# Mutating a minibinder against a bacterial DUF2325 domain-containing protein

The target was a bacterial DUF2325 domain-containing protein.

Target sequence: MSVAILGGMDRLKSYYVKQGRDLGFSNVKVFSRKFPDMVKRLKSYGGIVICTKNVAHTMVEGTVRMAQVNGIPIARTHSNSVSAMKECMKKMSN

Starting minibinder: SIAEAEARVRRAYNFGRKVLNSPDSPEEQREDVREGLRELIKQYKGSSSPIVQKYLRLVKKLLA

Computed backbone of the complex, before any changes:
């Protein structure tokens, strides 16, 4: 029961993690920078939240397609706020 | 593993149900969910797990 967050603000990372853990996720990982094979690493997560404000369109589309093929819950948000991330993660909990 | 497959179909169904049953879900998200649920059926239709097959039946009803 792990969730990956793509994008967001680095200074809010600990707040995103706290909200996810409060919702019952055992692991919350924030990916604030692009790196090679990112989509492949995301396959191991039970859910994915993408802040589309911070993530290139091609990465968004590739991640969404990968999640669909692998049955991974995925939500997009246009906001960096902690509350927007919480609402996305809330849909994925239990 | 079988346990991992069961967890994935359960989570995908529960997420899809929440999105598709909420009147406030954006159409883009609804279509993402529908496509993901169709892929779930395709990928897991041959599973011997009764739990997986239960969730696939629920997914089919949700998409109907």
């Amino acid at each position: 029961m792990s969730v990956a967050i793509l994008g967001g603000m680095d200074r809010l990372k600990s707040y995103y993690v706290k909200q996810g853990r409060d919702l019952g996720f055992s692991n919350v990982k924030v990916f604030s920078r692009k790196f090679p094979d990112m989509v492949k690493r995301l396959k191991s997560y039970g859910g994915i939240v993408i802040c589309t404000k911070n993530v290139a369109h091609t990465m968004v589309e590739g991640t969404v397609r990968m999640a669909q093929v692998n049955g991974i819950p995925i939500a997009r948000t246009h906001s960096n706020s902690v509350s927007a991330m919480k609402e996305c993660m809330k849909k994925m909990s239990n | 593993s079988i346990a991992e497959a069961e967890a994935r179909v359960r989570r995908a169904y529960n997420f899809g149900r929440k999105v598709l049953n909420s009147p406030d879900s954006p159409e883009e998200q609804r279509e993402d969910v529908r496509e993901g649920l169709r892929e779930l059926i395709k990928q897991y239709k041959g599973s011997s797990s009764p739990i997986v097959q239960k969730y696939l039946r629920l997914v089919k009803k949700l998409l109907a």

All structures and binding effects described here were computed, and none was measured.

## Round 1

The binder received p.Phe15Met and p.Gln43Met together. Phe15, on its first helix, had rested against Pro73, Ile74, Lys91 and Met92 of the target, while Gln43, on its second, had only grazed the target's Val69 and Asn70.

The modelled interface deteriorated sharply, and the starting design remained the template. The variant could not be placed reliably on the target. Losing a broad, rigid ring from a largely nonpolar patch was a plausible cause, although the two mutations could not be judged separately.

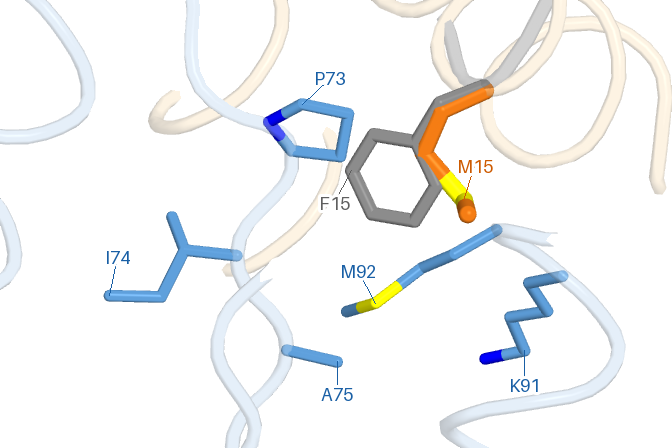
Close-up of p.Phe15Met laid onto the template's pose, with the old side chain gray, the new one orange and the target's Pro73, Ile74, Ala75, Lys91 and Met92 blue. Only one of the repeated predictions is pictured each time, with dashes for its possible hydrogen bonds; the description keeps to bonds found in a majority of the models.

## Round 2

Next came p.Ala12Ile and p.Asp32Ser. Ala12, on helix 1, had brushed the target's Gly71 and Pro73. Asp32, on helix 2, had formed a salt bridge with the target's Arg76 and a backbone hydrogen bond with its Gln68.

This pair caused a large deterioration in the modelled interface, leaving no credible binding arrangement, and was dropped. Serine could not supply aspartate's charge, and isoleucine, which branches close to the backbone, may have fitted poorly against the target's loop. Either could have been responsible.

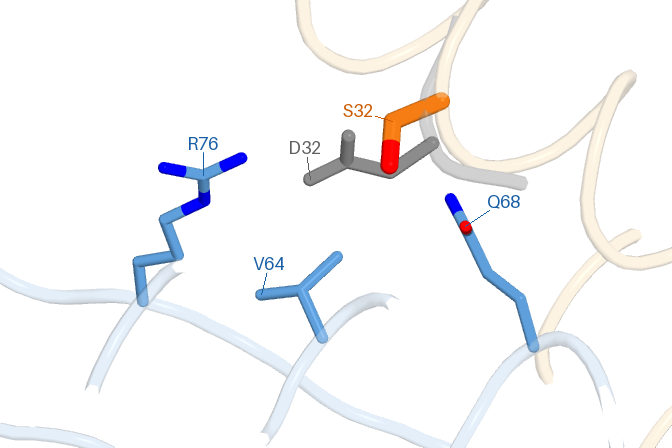
Close-up of p.Asp32Ser laid onto the template's pose, with target residues Val64, Gln68 and Arg76.

## Round 3

The single mutation p.Glu28Leu replaced a helix 2 glutamate that had both lain against the target's Arg76 and formed a salt bridge with it.

The modelled interface was essentially unchanged, so the template stayed. Leucine kept the contact with Arg76 without the charge. The salt bridge therefore looked dispensable, perhaps because the binder's Asp32 already offered that arginine an acidic partner.

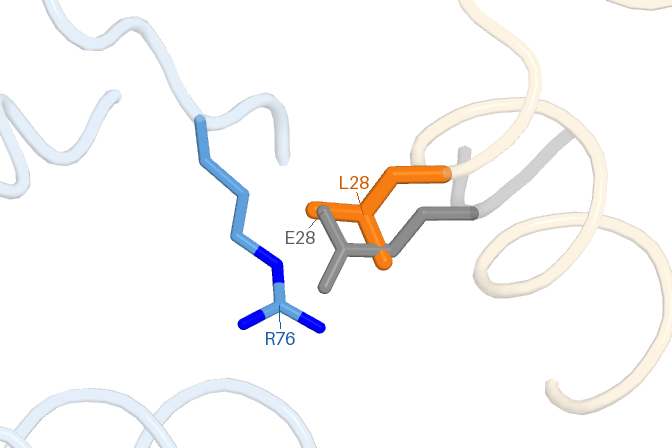
Close-up of p.Glu28Leu with the target's Arg76.

## Round 4

Further along helix 2, p.Glu39Met exchanged an acid that had been paired with the target's Arg65 for a flexible, nonpolar side chain.

It made no appreciable difference to the modelled interface and was not kept. Met39 gave up the salt bridge and settled against the target's Gln68 and Val69, so the new packing may have roughly repaid the lost attraction.

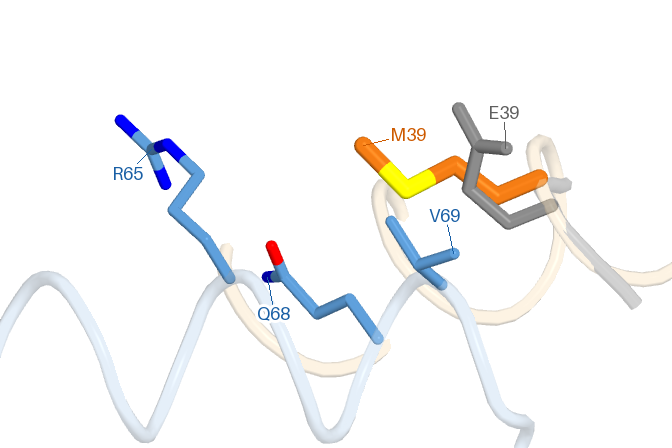
Close-up of p.Glu39Met with target residues Arg65, Gln68 and Val69.

## Round 5

This round combined p.Arg11Trp, p.Phe15Ile and p.Gln29Asn. On helix 1, Arg11 had touched the target's Met1, and Phe15 had covered the patch around its Pro73 and Met92. On helix 2, Gln29 had hydrogen-bonded to the target's Lys91.

The modelled interface deteriorated severely, with no dependable placement of the binder, and all three were discarded. Removal of the Phe15 ring had again accompanied a collapse. However, the bulk of tryptophan or the shorter reach of asparagine could also have contributed.

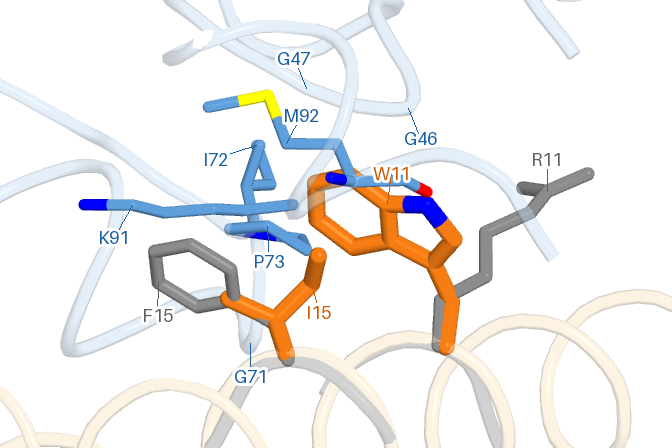
Close-up of p.Phe15Ile and p.Arg11Trp laid onto the template's pose, with target residues including Gly71, Pro73, Lys91 and Met92.

## Round 6

With p.Ala12Trp, the largest side chain took the place of a methyl group that had only just reached the target's Gly71 and Pro73.

A steep deterioration of the modelled interface followed, and the template was left as it was. No convincing complex emerged. The rigid indole was probably too bulky for the space beside the target's loop, an awkward fit that isoleucine may have shared in round 2.

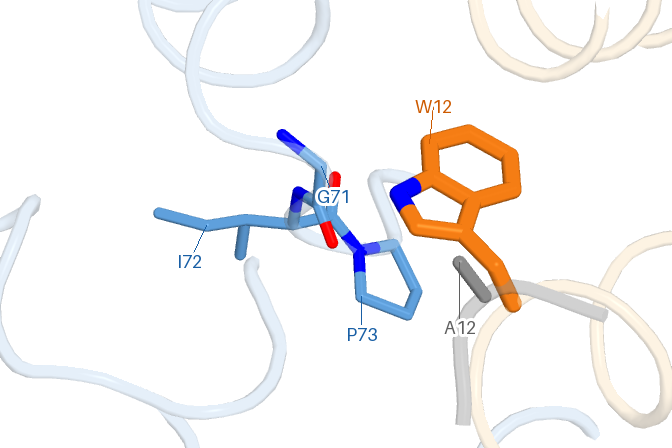
Close-up of p.Ala12Trp with target residues Gly71, Ile72 and Pro73.

## Round 7

One turn earlier on helix 1, p.Arg8Trp replaced an arginine that had hydrogen-bonded to the backbone of the target's Lys43 and Asn70 and leaned on its Ile72.

The modelled interface deteriorated greatly, and the mutation was set aside. The binder no longer had a well-defined position. Arginine can present several hydrogen-bond donors to backbone carbonyls from the end of a flexible chain, and tryptophan probably could match neither that chemistry nor that reach.

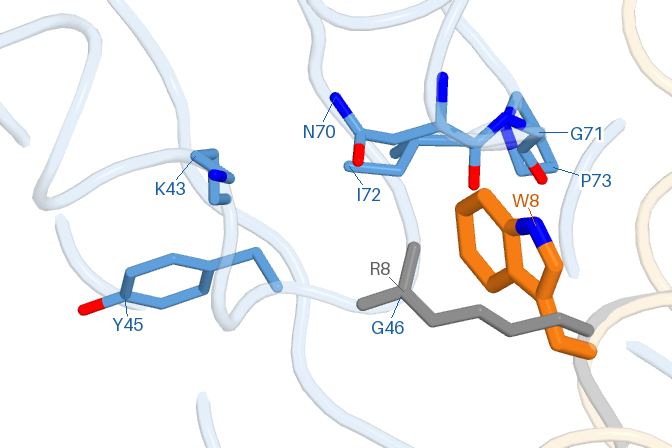
Close-up of p.Arg8Trp laid onto the template's pose, with target residues including Lys43, Asn70, Gly71 and Ile72.

## Round 8

The mutation p.Val59Ala trimmed a residue on the binder's third helix that had made no consistent contact with the target.

The modelled interface improved, and this variant became the template. Ala59 did not engage the target either, but contacts shifted on helix 1. Arg8 came to rest against the target's Asn70 and lost its hydrogen bond to the Lys43 backbone, while Arg11 reached the target's Pro73. Alanine favors helices more than valine does and may have subtly adjusted the bundle, but the contacts alone did not explain the gain.

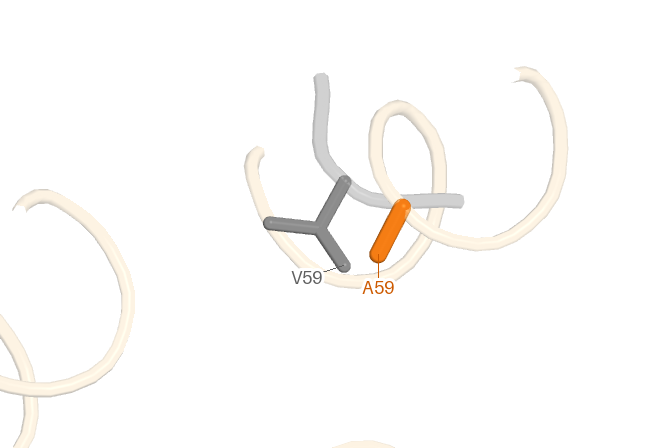
Close-up of p.Val59Ala, with no target residue near enough to be drawn.

## Round 9

The new template received p.Phe15Leu, p.Ser25Asp and p.Asp32Val. Phe15 had still occupied its patch on the target, and Ser25, in the loop after helix 1, had skimmed the target's Lys91. Asp32 had held the target's Arg76 and Gln68.

The modelled interface deteriorated drastically, and none of these was carried forward. With no trustworthy complex to inspect, and both the aromatic ring and an ion pair removed at once, the damage could not be apportioned. Methionine, isoleucine and leucine at position 15 had now all appeared in collapsed variants, which suggested that hydrophobicity alone might not suffice there.

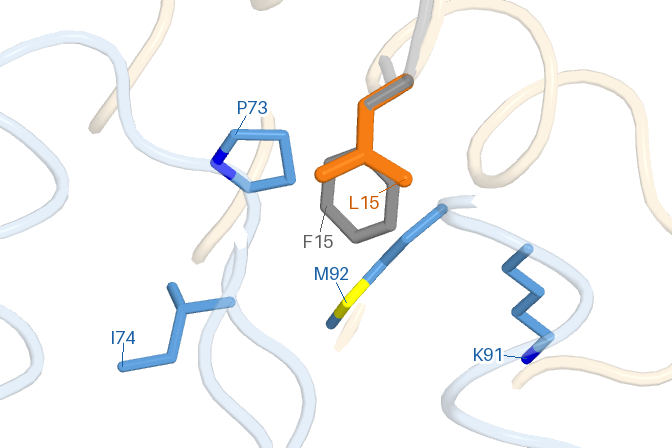
Close-up of p.Phe15Leu laid onto the template's pose, with target residues Pro73, Ile74, Lys91 and Met92.

## Round 10

The mutation p.Arg11Lys exchanged one basic residue for another on helix 1, where the arginine had lain against the target's Met1 and Pro73.

Despite the conserved charge, the modelled interface deteriorated markedly, and Arg11 stayed. The lysine variant found no reliable pose. Arginine's length and flat guanidinium group may have provided a packing surface that lysine lacked. A need for that particular shape would also fit the tryptophan variant of round 5.

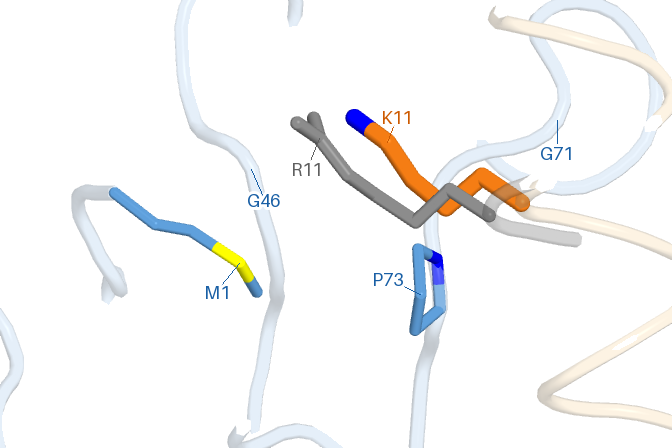
Close-up of p.Arg11Lys with target residues Met1, Gly46, Gly71 and Pro73.

## Round 11

On helix 2, p.Glu35Leu replaced a glutamate that had made only glancing contact with the target's Gln68.

The result was a large deterioration of the modelled interface, with the binder's placement left uncertain, and the mutation was rejected. So light a contact did not account for this. One possibility was that the negative charge helped this helix sit against a target surface bearing Arg65 and Arg76.

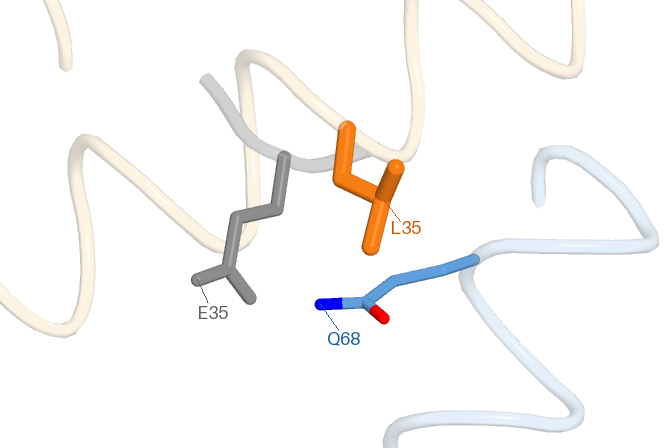
Close-up of p.Glu35Leu with the target's Gln68.

## Round 12

Position 8 was revisited with p.Arg8Phe. In the current template, this arginine had been nestled against the target's Asn70.

The modelled interface again deteriorated sharply, so the template kept Arg8. As with tryptophan, no persuasive complex formed. Two aromatic replacements had now each done this alone, suggesting that the target's loop suited a long, flexible hydrogen-bond donor better than a ring.

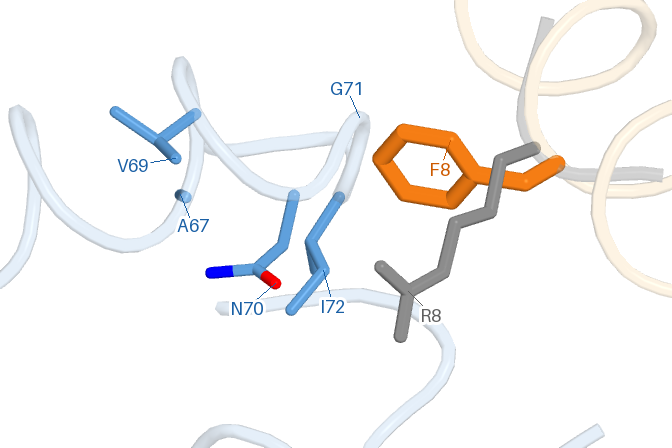
Close-up of p.Arg8Phe laid onto the template's pose, with target residues including Asn70, Gly71 and Ile72.

## Round 13

Near the end of helix 2, p.Gln43Arg lengthened a side chain that had scarcely reached the target's Val69 and gave it a positive charge.

This improved the modelled interface and was adopted into the template. Arg43 hydrogen-bonded to the target's Asn70 and to the backbone of its Val69, probably helped by extra reach and by donors that the methionine of round 1 lacked.

Elsewhere, the binder's Glu35 gained a salt bridge with the target's Arg65 and closer contact with Gln68, and the binder's Lys18 settled against the target's Lys91. Arg8 and Arg11 lost their packing against the target's Asn70 and Pro73, respectively, so the benefit may have involved a small repositioning of the whole binder.

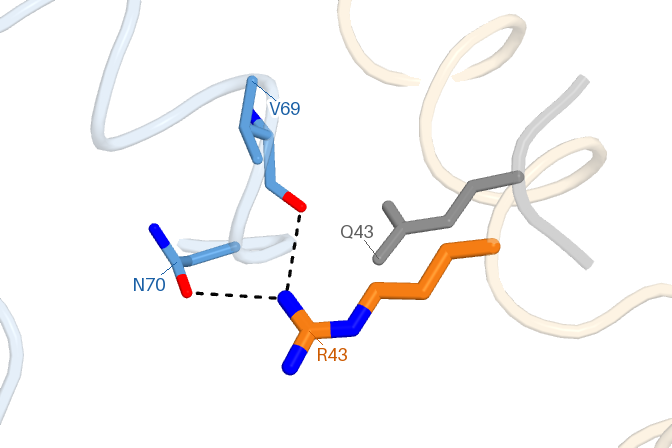
Close-up of p.Gln43Arg with target residues Val69 and Asn70.

## Round 14

The mutation p.Glu28Ile put a branched, nonpolar residue in place of the glutamate that had still been touching the target's Arg76 and pairing with its charge.

The modelled interface held about level, and the template did not change. Ile28 maintained contact with Arg76, although the binder's neighboring Gln29 lost its hydrogen bond to the target's Lys91. As with leucine, packing alone seemed adequate at position 28.

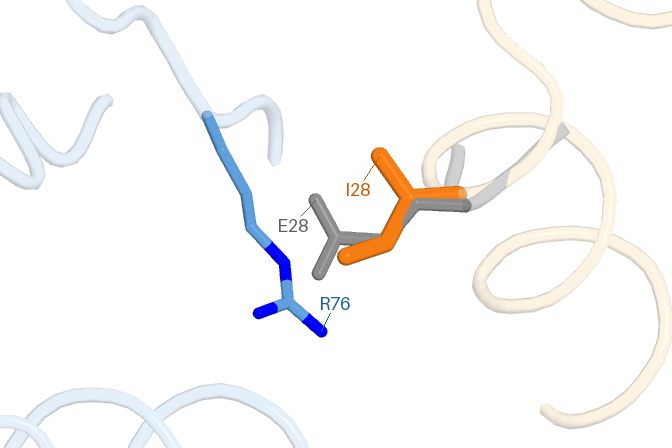
Close-up of p.Glu28Ile with the target's Arg76.

## Round 15

Two methionines entered together, as p.Ala12Met and p.Lys54Met. Ala12 had by now been resting on the target's Gly71, whereas Lys54, on helix 3, had had no lasting contact with the target.

The modelled interface improved, and both joined the template. Met12 extended across the target's Gly71 and Pro73, while Met54 remained out of contact. An unbranched, flexible chain could plausibly follow this loop where tryptophan, and perhaps isoleucine, could not. That made Met12 the likelier contributor, but an indirect effect of Met54 could not be excluded.

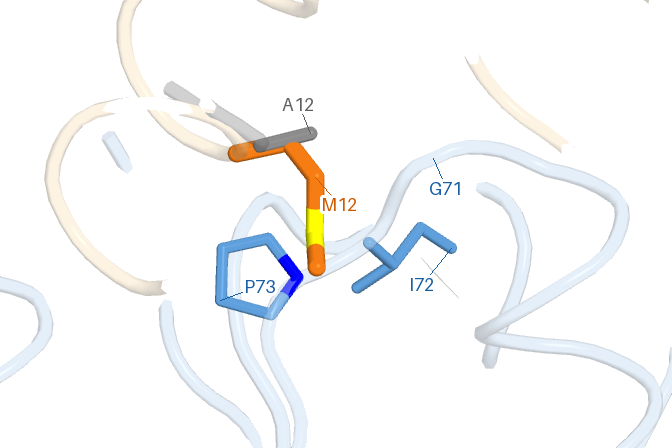
Close-up of p.Ala12Met with target residues Gly71, Ile72 and Pro73.

## Round 16

This round brought p.Ser22Asp, p.Glu28Gln and p.Tyr44Arg. Neither Ser22, in the loop after helix 1, nor Tyr44, on helix 2, had touched the target consistently. Glu28 had retained its packing and salt bridge with the target's Arg76.

Together they improved the modelled interface, and the triple mutant became the template. Asp22 formed a salt bridge with the target's Lys91, Gln28 stayed against its Arg76, and Arg44 lightly brushed its Asn70. The binder's Arg8 also picked up contact with the target's Ile72.

There were costs as well. The binder's Gln29 lost its hydrogen bond to the target's Lys91. Arg43 traded both its hydrogen bonds for packing against the target's Val69 and lay near the like-charged Arg65, so those bonds were apparently not essential. The new Asp22 ion pair was an attractive explanation for the net gain, though no variant tested it alone.

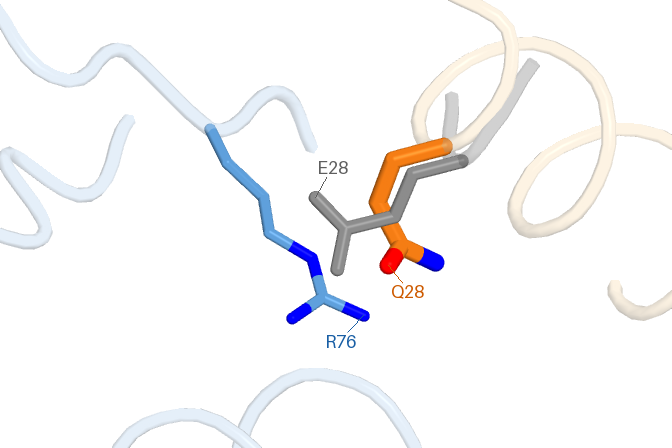
Close-up of p.Glu28Gln with the target's Arg76.

## Round 17

Helix 1 received p.Met12Asn, p.Asn14His and p.Lys18Asn. Met12 had spanned the target's Gly71 and Pro73, Asn14 had just reached its Asn94, and Lys18 had lain along its Lys91.

The modelled interface deteriorated substantially, and the template was retained. This time the binder still adopted a definable pose. Asn12 touched the target's Gly71 but lost Pro73, and His14 remained marginal beside Asn94. Asn18 exchanged packing for a hydrogen bond to the backbone of the target's Lys91, to which the binder's Ser25 also gained a hydrogen bond. The new polar contacts probably failed to repay the nonpolar surface lost at positions 12 and 18, although the three mutations were not separated.

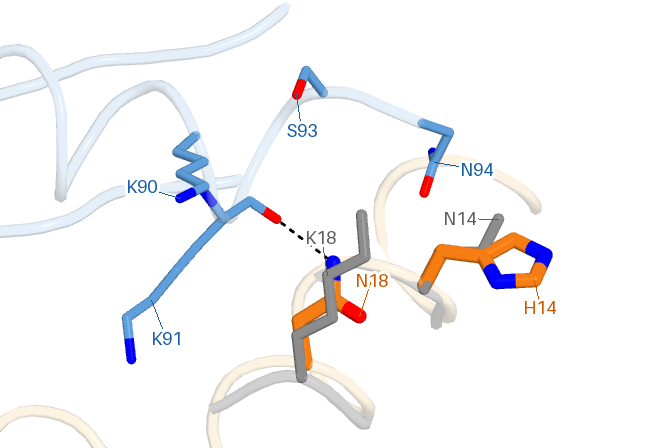
Close-up of p.Lys18Asn and p.Asn14His with target residues Lys90, Lys91, Ser93 and Asn94.

## The best design

The template from round 16 was the best overall, with a confidently modelled interface that had improved greatly over the start. It carried p.Ala12Met, p.Ser22Asp, p.Glu28Gln, p.Gln43Arg, p.Tyr44Arg, p.Lys54Met and p.Val59Ala.

Final sequence: SIAEAEARVRRMYNFGRKVLNDPDSPEQQREDVREGLRELIKRRKGSSSPIVQMYLRLAKKLLA

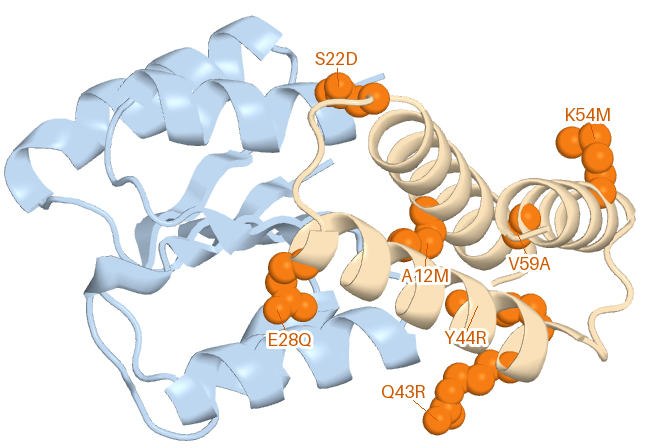
The whole final complex, with the target pale blue, the binder pale orange and the side chains that differ from the start as orange spheres.

## What the predictions favored for this target

On binder helix 1, the predictions favored close packing against the target's stretch from Asn70 to Ile74 and its neighboring Lys91 and Met92. This meant an aromatic ring at position 15, a flexible nonpolar chain such as methionine at 12, and a long side chain at 18, although replacements at 15 and 18, like Met12 itself, were only tried alongside other mutations. The evidence was more direct for arginine at 8, beside the target's Asn70 backbone, and at 11, against its Met1.

On helix 2 and the preceding loop, the favored designs offered acids to the target's basic residues: Asp22 to Lys91, Asp32 to Arg76, and Glu35 and Glu39 to Arg65. Of these, only Glu35 was shown by a single mutation to matter. Positions 28 and 39 tolerated uncharged side chains that packed against the target. Arginine was preferred to glutamine at 43, beside the target's Val69, and alanine to valine at 59, away from the interface.

The predictions argued against aromatic rings at 8, tryptophan at 12, lysine at 11 and leucine at 35. More tentatively, they disfavored giving up Phe15 or Asp32, or replacing the long packing side chains at 12 and 18 with short polar ones.